Researcher: A loop tyrosine, lying against both helices of our minibinder, marks this site on the target, a lipocalin-like domain-containing protein.

The target sequence is MKNAIMLLVLALFATSVHSQSLTQKDLTGTWLVTNVENSSSNLKMATAMKNAIINLYADNSFEIKEKQDDGTYSYKTTTNKNATWSYNPSTQTISTTRSKMTLKVSQSGGKTYFADADSGLKFEVTKPI

The starting binder is MKVIIEPGMSKKELKKLQKKLKKKRKKLKKKGNDELVLKADVILAIIEMILERGQYPEEPYIFDLDDDDD

The predicted pose of the binder on its target:
């Protein structure tokens, strides 16, 4: 009987534990890809995504701009203009339409990562600042 | 050169900043400072996105492009 009361108290305490995970508001905005991990999984895409910009717009538009290697500051949008994003905070997963990207969001060592399930690549990302 | 992009900057101010940045980028490229050239490229892309979409940051973006005024 005392053990059942102790387990009940622990369960109530466990339900009050606060988890600090990224919200949709935290994700909304412009992200710079500063590094690409697991590049051997898709070397062509890893090259294209280095220094790319991932835009998660407030209107749910989804956009990737890839840096052009033409000696200028040029970026080219490579996503469908009608692509969208949505976020499931329970799984910390960004889903897209009209794009193959499904991005698992994580944070480690003060850095933010978007891990793409389709390519196996893990993008290290930062907001500009 | 210190680049500040603030909420509420006018289109005229952003285009003036864009022009200054393009000039600084040329100098950085001639010096072979590829890291700062990339940084300038990112800042220029952000300015273009603001001009196209009207979506300003909630807080100022602050970038430092000083290469060697020492």
């Amino acid at each position: 009987m005392k053990n059942a009361i102790m387990l009940l108290v622990l369960a109530l305490f466990a339900t009050s534990v606060h988890s600090q995970s990224l919200t949709q508001k935290d994700l909304t905005g412009t992200w710079l890809v500063t590094n690409v991990e697991n590049s051997s999984s898709n070397l062509k895409m890893a090259t294209a995504m280095k220094n790319a910009i991932i835009n998660l717009y407030a209107d749910n538009s989804f956009e990737i701009k890839e840096k052009q290697d033409d000696g200028t500051y040029s970026y080219k949008t490579t996503t469908n203009k009608n692509a969208t994003w949505s976020y499931n905070p329970s799984t910390q997963t960004i889903s897209t339409t009209r794009s193959k990207m499904t991005l698992k969001v994580s944070q480690s060592g003060g850095k933010t990562y978007f891990a793409d399930a389709d390519s196996g690549l893990k993008f290290e990302v930062t907001k500009p600042i | 050169m210190k680049v500040i992009i603030e909420p509420g900057m006018s289109k005229k101010e952003l285009k003036k900043l864009q022009k200054k940045l393009k000039k600084k980028r040329k100098k950085l490229k001639k010096k072979g400072n590829d890291e700062l050239v990339l940084k300038a490229d990112v800042i220029l892309a952000i300015i273009e996105m603001i001009l196209e979409r009207g979506q300003y940051p909630e807080e100022p973006y602050i970038f430092d492009l000083d290469d060697d005024d020492d």

How do they meet?

Modeller: That tyrosine is target Y73. The binder's second helix lies across the target's strands, and its second strand reaches target P128. All the structures and binding effects we discuss are computed, with none measured.

Researcher: The first round is D41S, in the binder's second helix. What happens?

Modeller: It is expected to help, and becomes the working design. D41 forms a salt bridge with target K67. Serine trades that for hydrogen bonds to the backbone of target T72 and Y73, and rests against Y73 and Y75. Binder V37 and L38 also gain contacts with that loop, suggesting that a smaller side chain lets the helix settle closer.

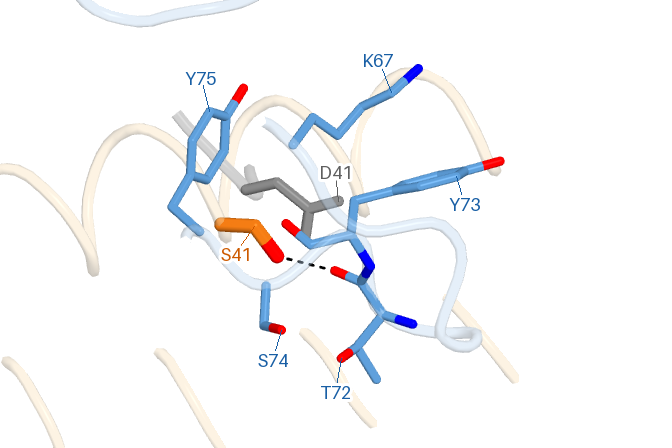
D41S, with the old side chain gray, the new one orange, and target K67, T72, Y73 and Y75 blue. The close-ups each come from a single predicted structure, whose polar contacts are dashed; only those that persist from model to model count as bonds in the text.

Researcher: What about Y61L, in the second strand?

Modeller: That is predicted to be very harmful. The tyrosine lies against target P128, whereas with leucine the binder has no reliable placement, leaving no contacts to interpret.

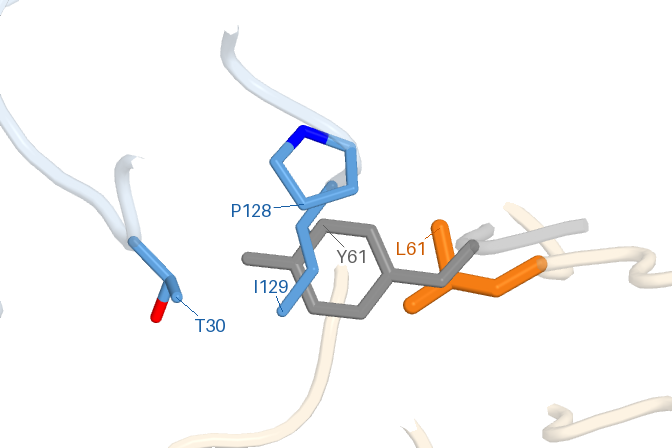
Y61L beside target T30, P128 and I129.

Researcher: And L38N, in the second helix?

Modeller: By the score, it is inferior. L38 touches target N51, K67, Y73 and Y75. Asparagine leaves the binding mode uncertain, perhaps because a polar amide replaces that hydrophobic packing poorly.

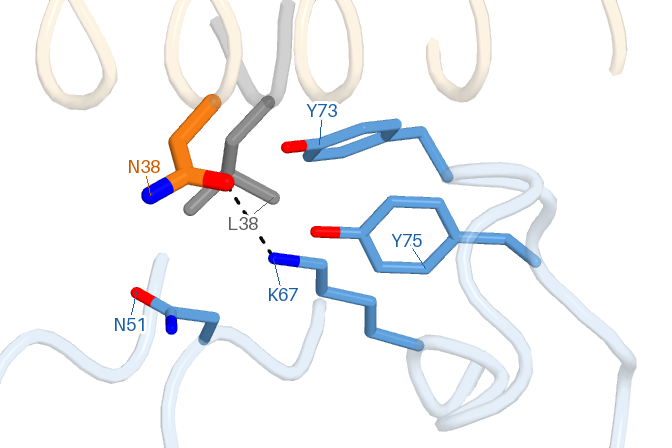
L38N with target N51, K67, Y73 and Y75.

Researcher: How does L38F fare there?

Modeller: It is expected to hurt badly, again without a trustworthy pose. Phenylalanine is hydrophobic too, so leucine's size and shape probably matter as well. L38 stays.

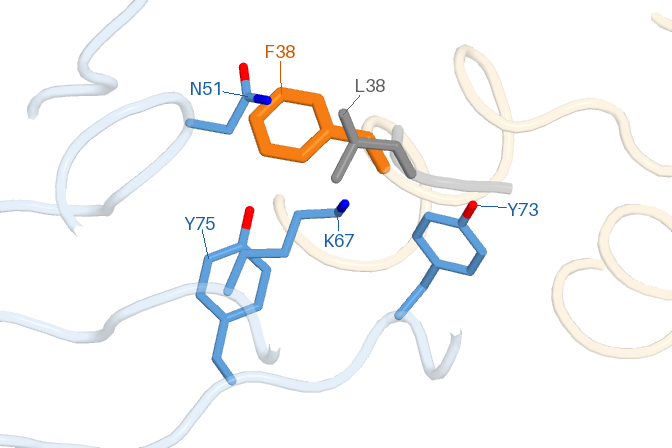
L38F among target N51, K67, Y73 and Y75.

Researcher: Back in the strand, what does Y61K do?

Modeller: It is predicted to stabilize the complex greatly, and joins D41S in the working design. Where tyrosine meets target P128, lysine lies against I129, which binder I46 and F63 now reach too. I129 ends the target chain shown, so a flexible, positive side chain may suit the terminal carboxylate, though no salt bridge is seen.

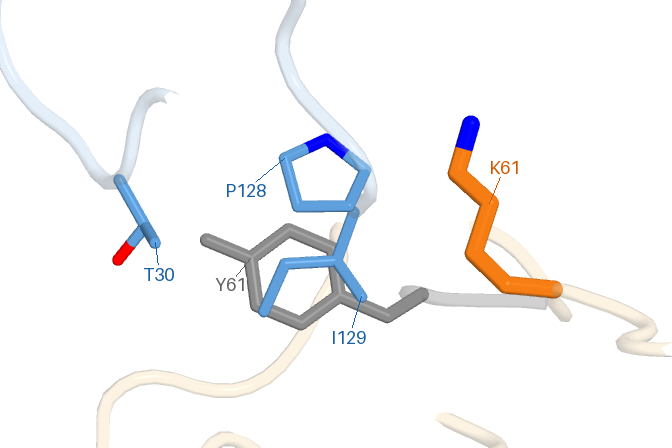
Y61K near target T30, P128 and I129.

Researcher: What comes of I46Y, in the second helix?

Modeller: It is far inferior by the score. I46 sits against target P128 and I129, and the tyrosine variant cannot be placed with confidence. The ring may be too bulky for that space.

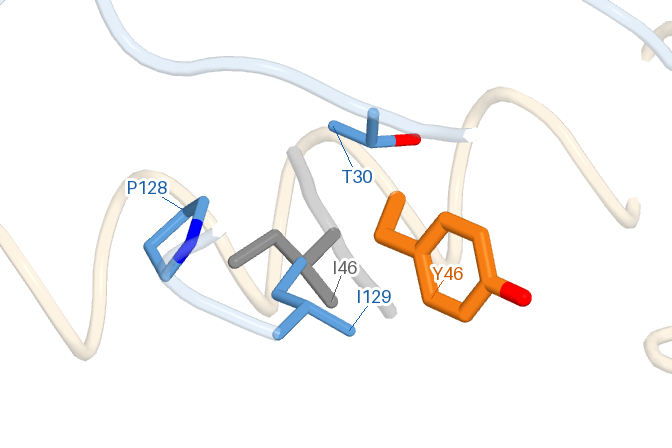
I46Y alongside target T30, P128 and I129.

Researcher: And M49I, one turn along?

Modeller: This mutation is predicted to be very helpful, and is carried forward. In the working design, methionine touches target T30, I53 and K65. Isoleucine keeps K65 and exchanges the others for N55 and Y57, while binder Q55 gains contact with target G29. A compact, branched side chain may fit this sheet surface better.

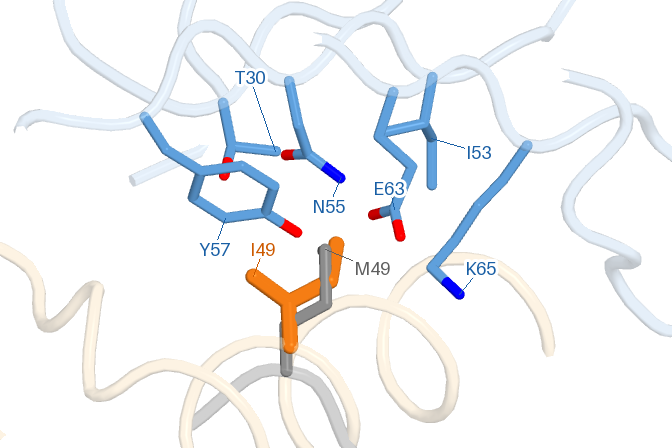
M49I with target T30, I53, N55, Y57 and K65.

Researcher: What about its neighbour, with I50F?

Modeller: Strong destabilization is predicted. I50 only grazes target I129. Phenylalanine makes fuller contact, but binder R25, V37 and S41 all lose their interactions with target T72. The added bulk may shift the binder away from that loop residue.

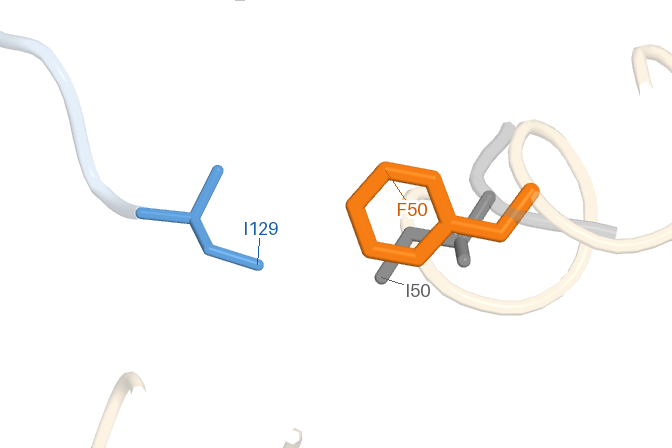
I50F next to target I129.

Researcher: How does D34S do, early in the second helix?

Modeller: It is predicted to be harmless but brings no gain, so D34 stays. Serine rests on target Y73 as aspartate does. Binder K29 loses its hydrogen bond to the backbone of target G71, apparently at little cost.

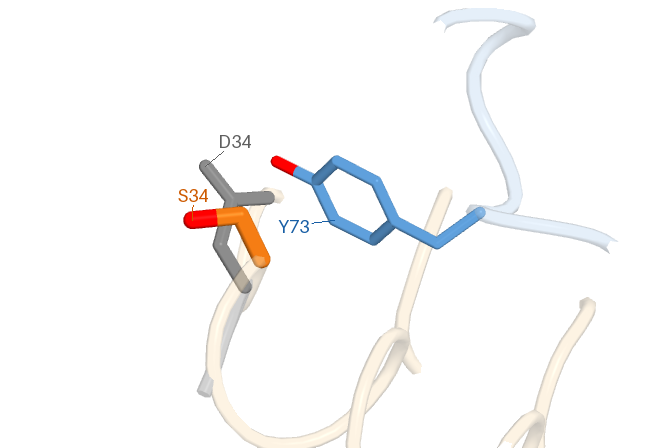
D34S beside target Y73.

Researcher: And D34V?

Modeller: That one is expected to hurt. Valine hardly reaches target Y73, binder L38 loses that ring, and binder R25 and V37 lose target T72. Branching close to the backbone may sit awkwardly at this end of the helix.

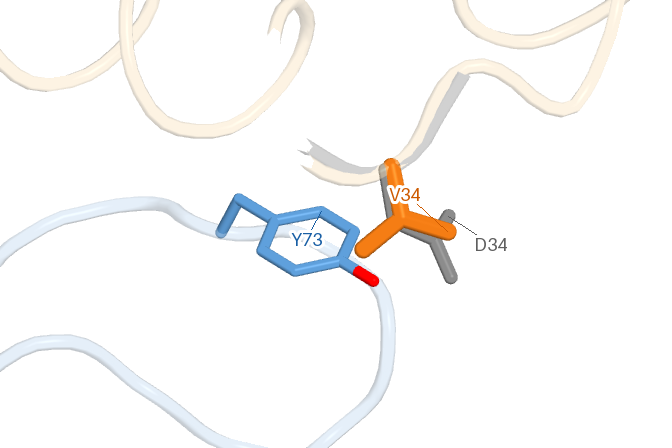
D34V near target Y73.

Researcher: What does E52Q change, later in that helix?

Modeller: The score is about level, and E52 is kept. Glutamate only brushes target K65, and glutamine has no lasting target contact, so the charge seems dispensable. Binder K29 again loses its bond to target G71.

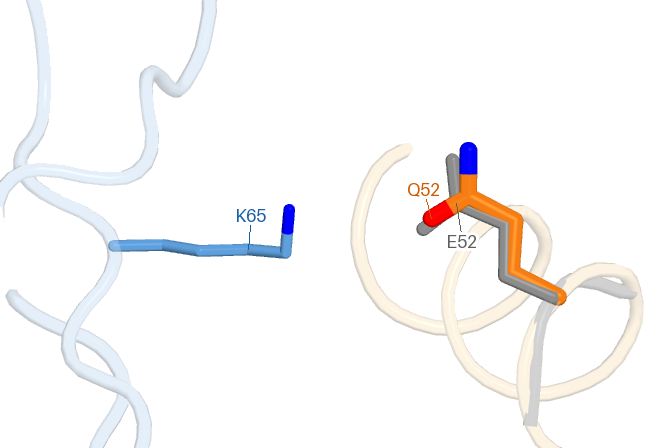
E52Q with target K65.

Researcher: What happens with K61L in the strand?

Modeller: It is predicted to destabilize the complex severely. Leucine touches target P128 as well as lysine's partner, I129, but binder S41 loses its hydrogen bond to target Y73, and binder Q55 its packing against target G29. Leucine fares poorly here in both backgrounds, so hydrophobic contact alone seems insufficient.

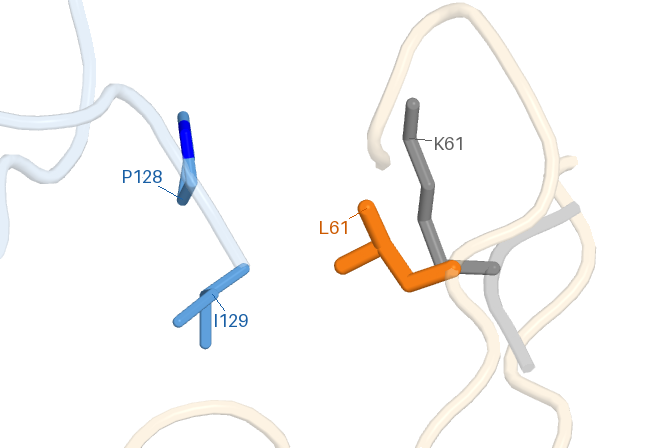
K61L beside target P128 and I129.

Researcher: And F63H, on the same strand?

Modeller: By the score, it is much inferior. Phenylalanine covers target P128 and I129. Histidine keeps I129 and hydrogen-bonds to its backbone, but gives up P128. Binder R25 and V37 also lose target T72, and binder L38 loses Y73. A nonpolar ring probably suits the proline better.

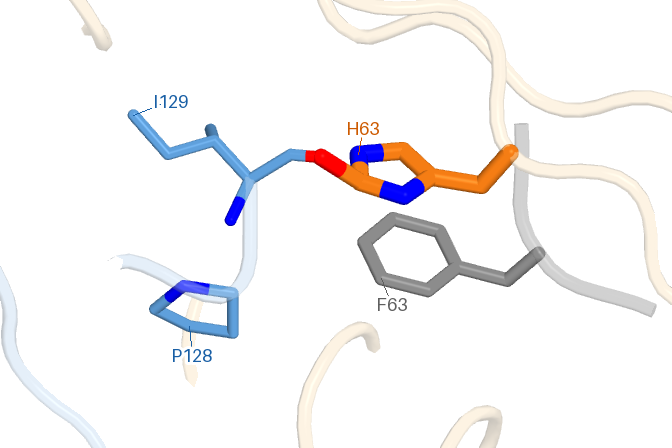
F63H near target P128 and I129.

Researcher: Returning to the helix, how about D34Y?

Modeller: It is expected to be neutral, leaving the working design unchanged. Tyrosine retains the contact with target Y73, although binder V37 loses that ring and binder K29 its bond to target G71. With both serine and tyrosine tolerated, neither size nor lost charge readily explains valine's result.

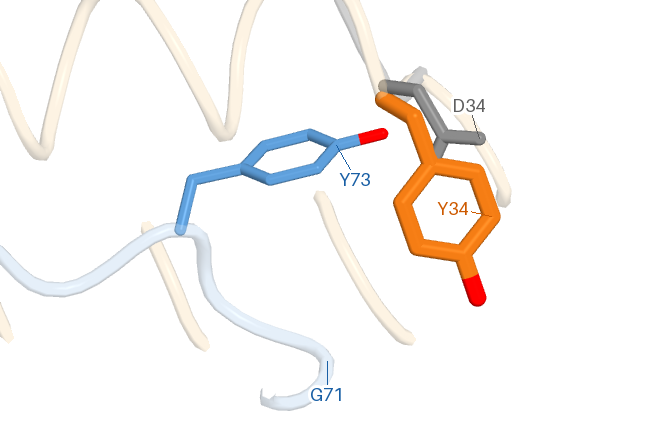
D34Y with target G71 and Y73.

Researcher: What does the round with R53W show, at that helix's far end?

Modeller: The mutation is predicted to be highly harmful. Arginine lies against target Y57, forms a salt bridge with D59 and hydrogen-bonds to S61. Tryptophan engages only Y57, albeit with a hydrogen bond. Binder R25, V37 and L38 also shed contacts with the target's T72 and Y73, so the cost may be both local and distant.

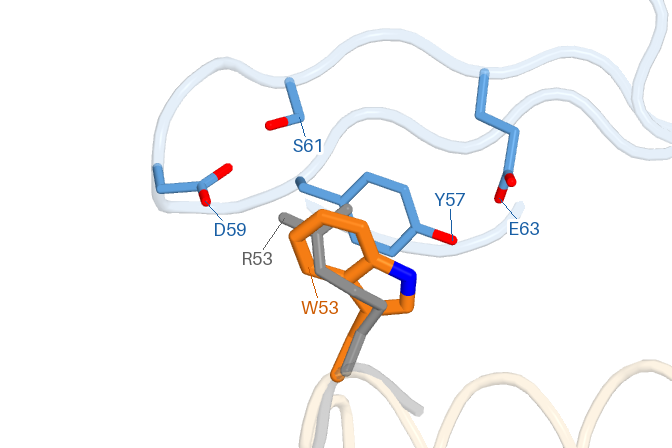
R53W among target Y57, D59, S61 and E63.

Researcher: And R53D?

Modeller: It is also expected to hurt greatly. Aspartate still touches target Y57, but loses D59 and S61 and may repel the former. Both replacements lack those polar links, which suggests that they are arginine's main contribution.

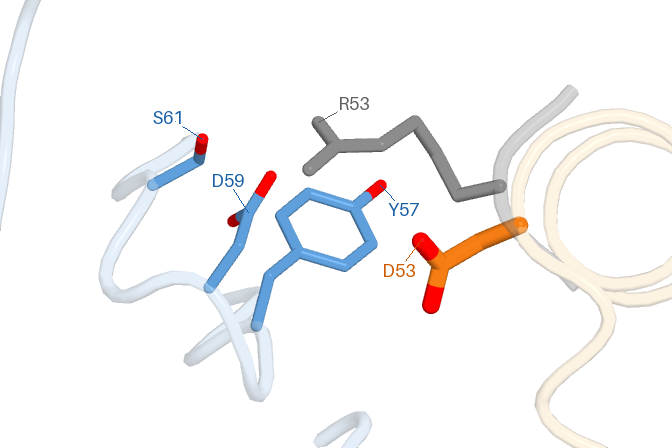
R53D beside target Y57, D59 and S61.

Researcher: What about Q55F, in the loop after the helix?

Modeller: It comes out far inferior by the score. Phenylalanine preserves the packing against target G29 and Y57, but cannot make glutamine's hydrogen bonds to T30 and the G29 backbone. Their loss is the likely cause.

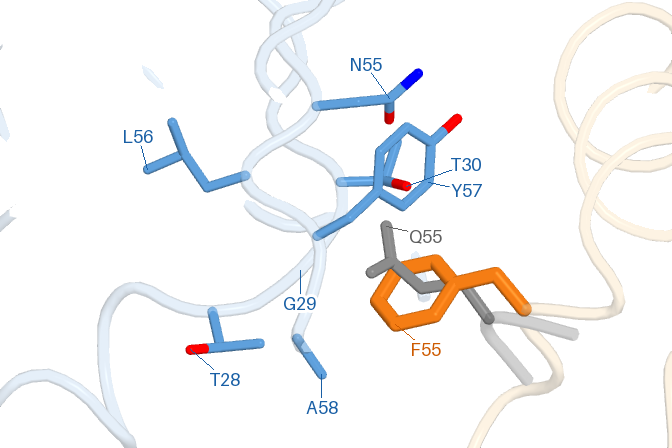
Q55F with target G29, T30 and Y57.

Researcher: Which design is best overall?

Modeller: D41S+Y61K+M49I is far superior to the start by the score, and its interface is predicted with confidence.

Its sequence is MKVIIEPGMSKKELKKLQKKLKKKRKKLKKKGNDELVLKASVILAIIEIILERGQYPEEPKIFDLDDDDD

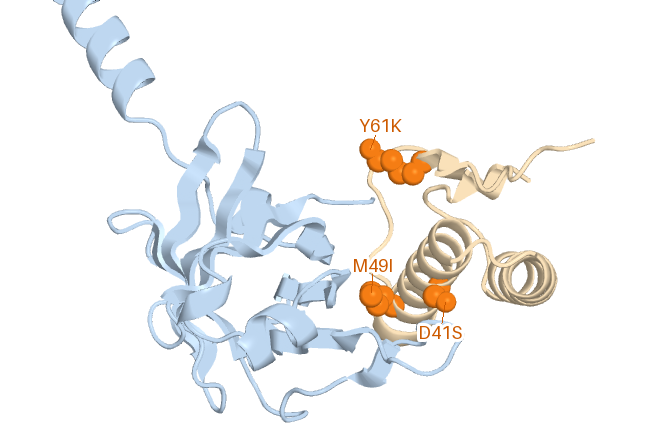
The whole final complex, with the target pale blue, the binder pale orange and the side chains from D41S+Y61K+M49I as orange spheres.

Researcher: So what does this target want from a binder?

Modeller: At the target loop around Y73, the predictions favor a small hydrogen-bonding serine at binder position 41 and leucine at 38, supported by R25 and V37. Across the target's strands, they favor compact, hydrophobic I49, with binder V42 and A45 against target Y75. Around target Y57, they prefer polar partners: binder R53 for target D59 and S61, and binder Q55 for target G29 and T30. At target P128 and I129, they favor nonpolar I46 and F63 with a flexible lysine at 61.

Binder position 52 accepts glutamine, and 34 accepts serine or tyrosine but not valine. The predictions argue against aromatic bulk at 38, 46 or 50, asparagine at 38, leucine at 61, histidine at 63, and giving up the polar links of 53 or 55. They also favor watching the whole interface, since several mutations that add a local contact lose others at target T72 and Y73 and are expected to hurt overall.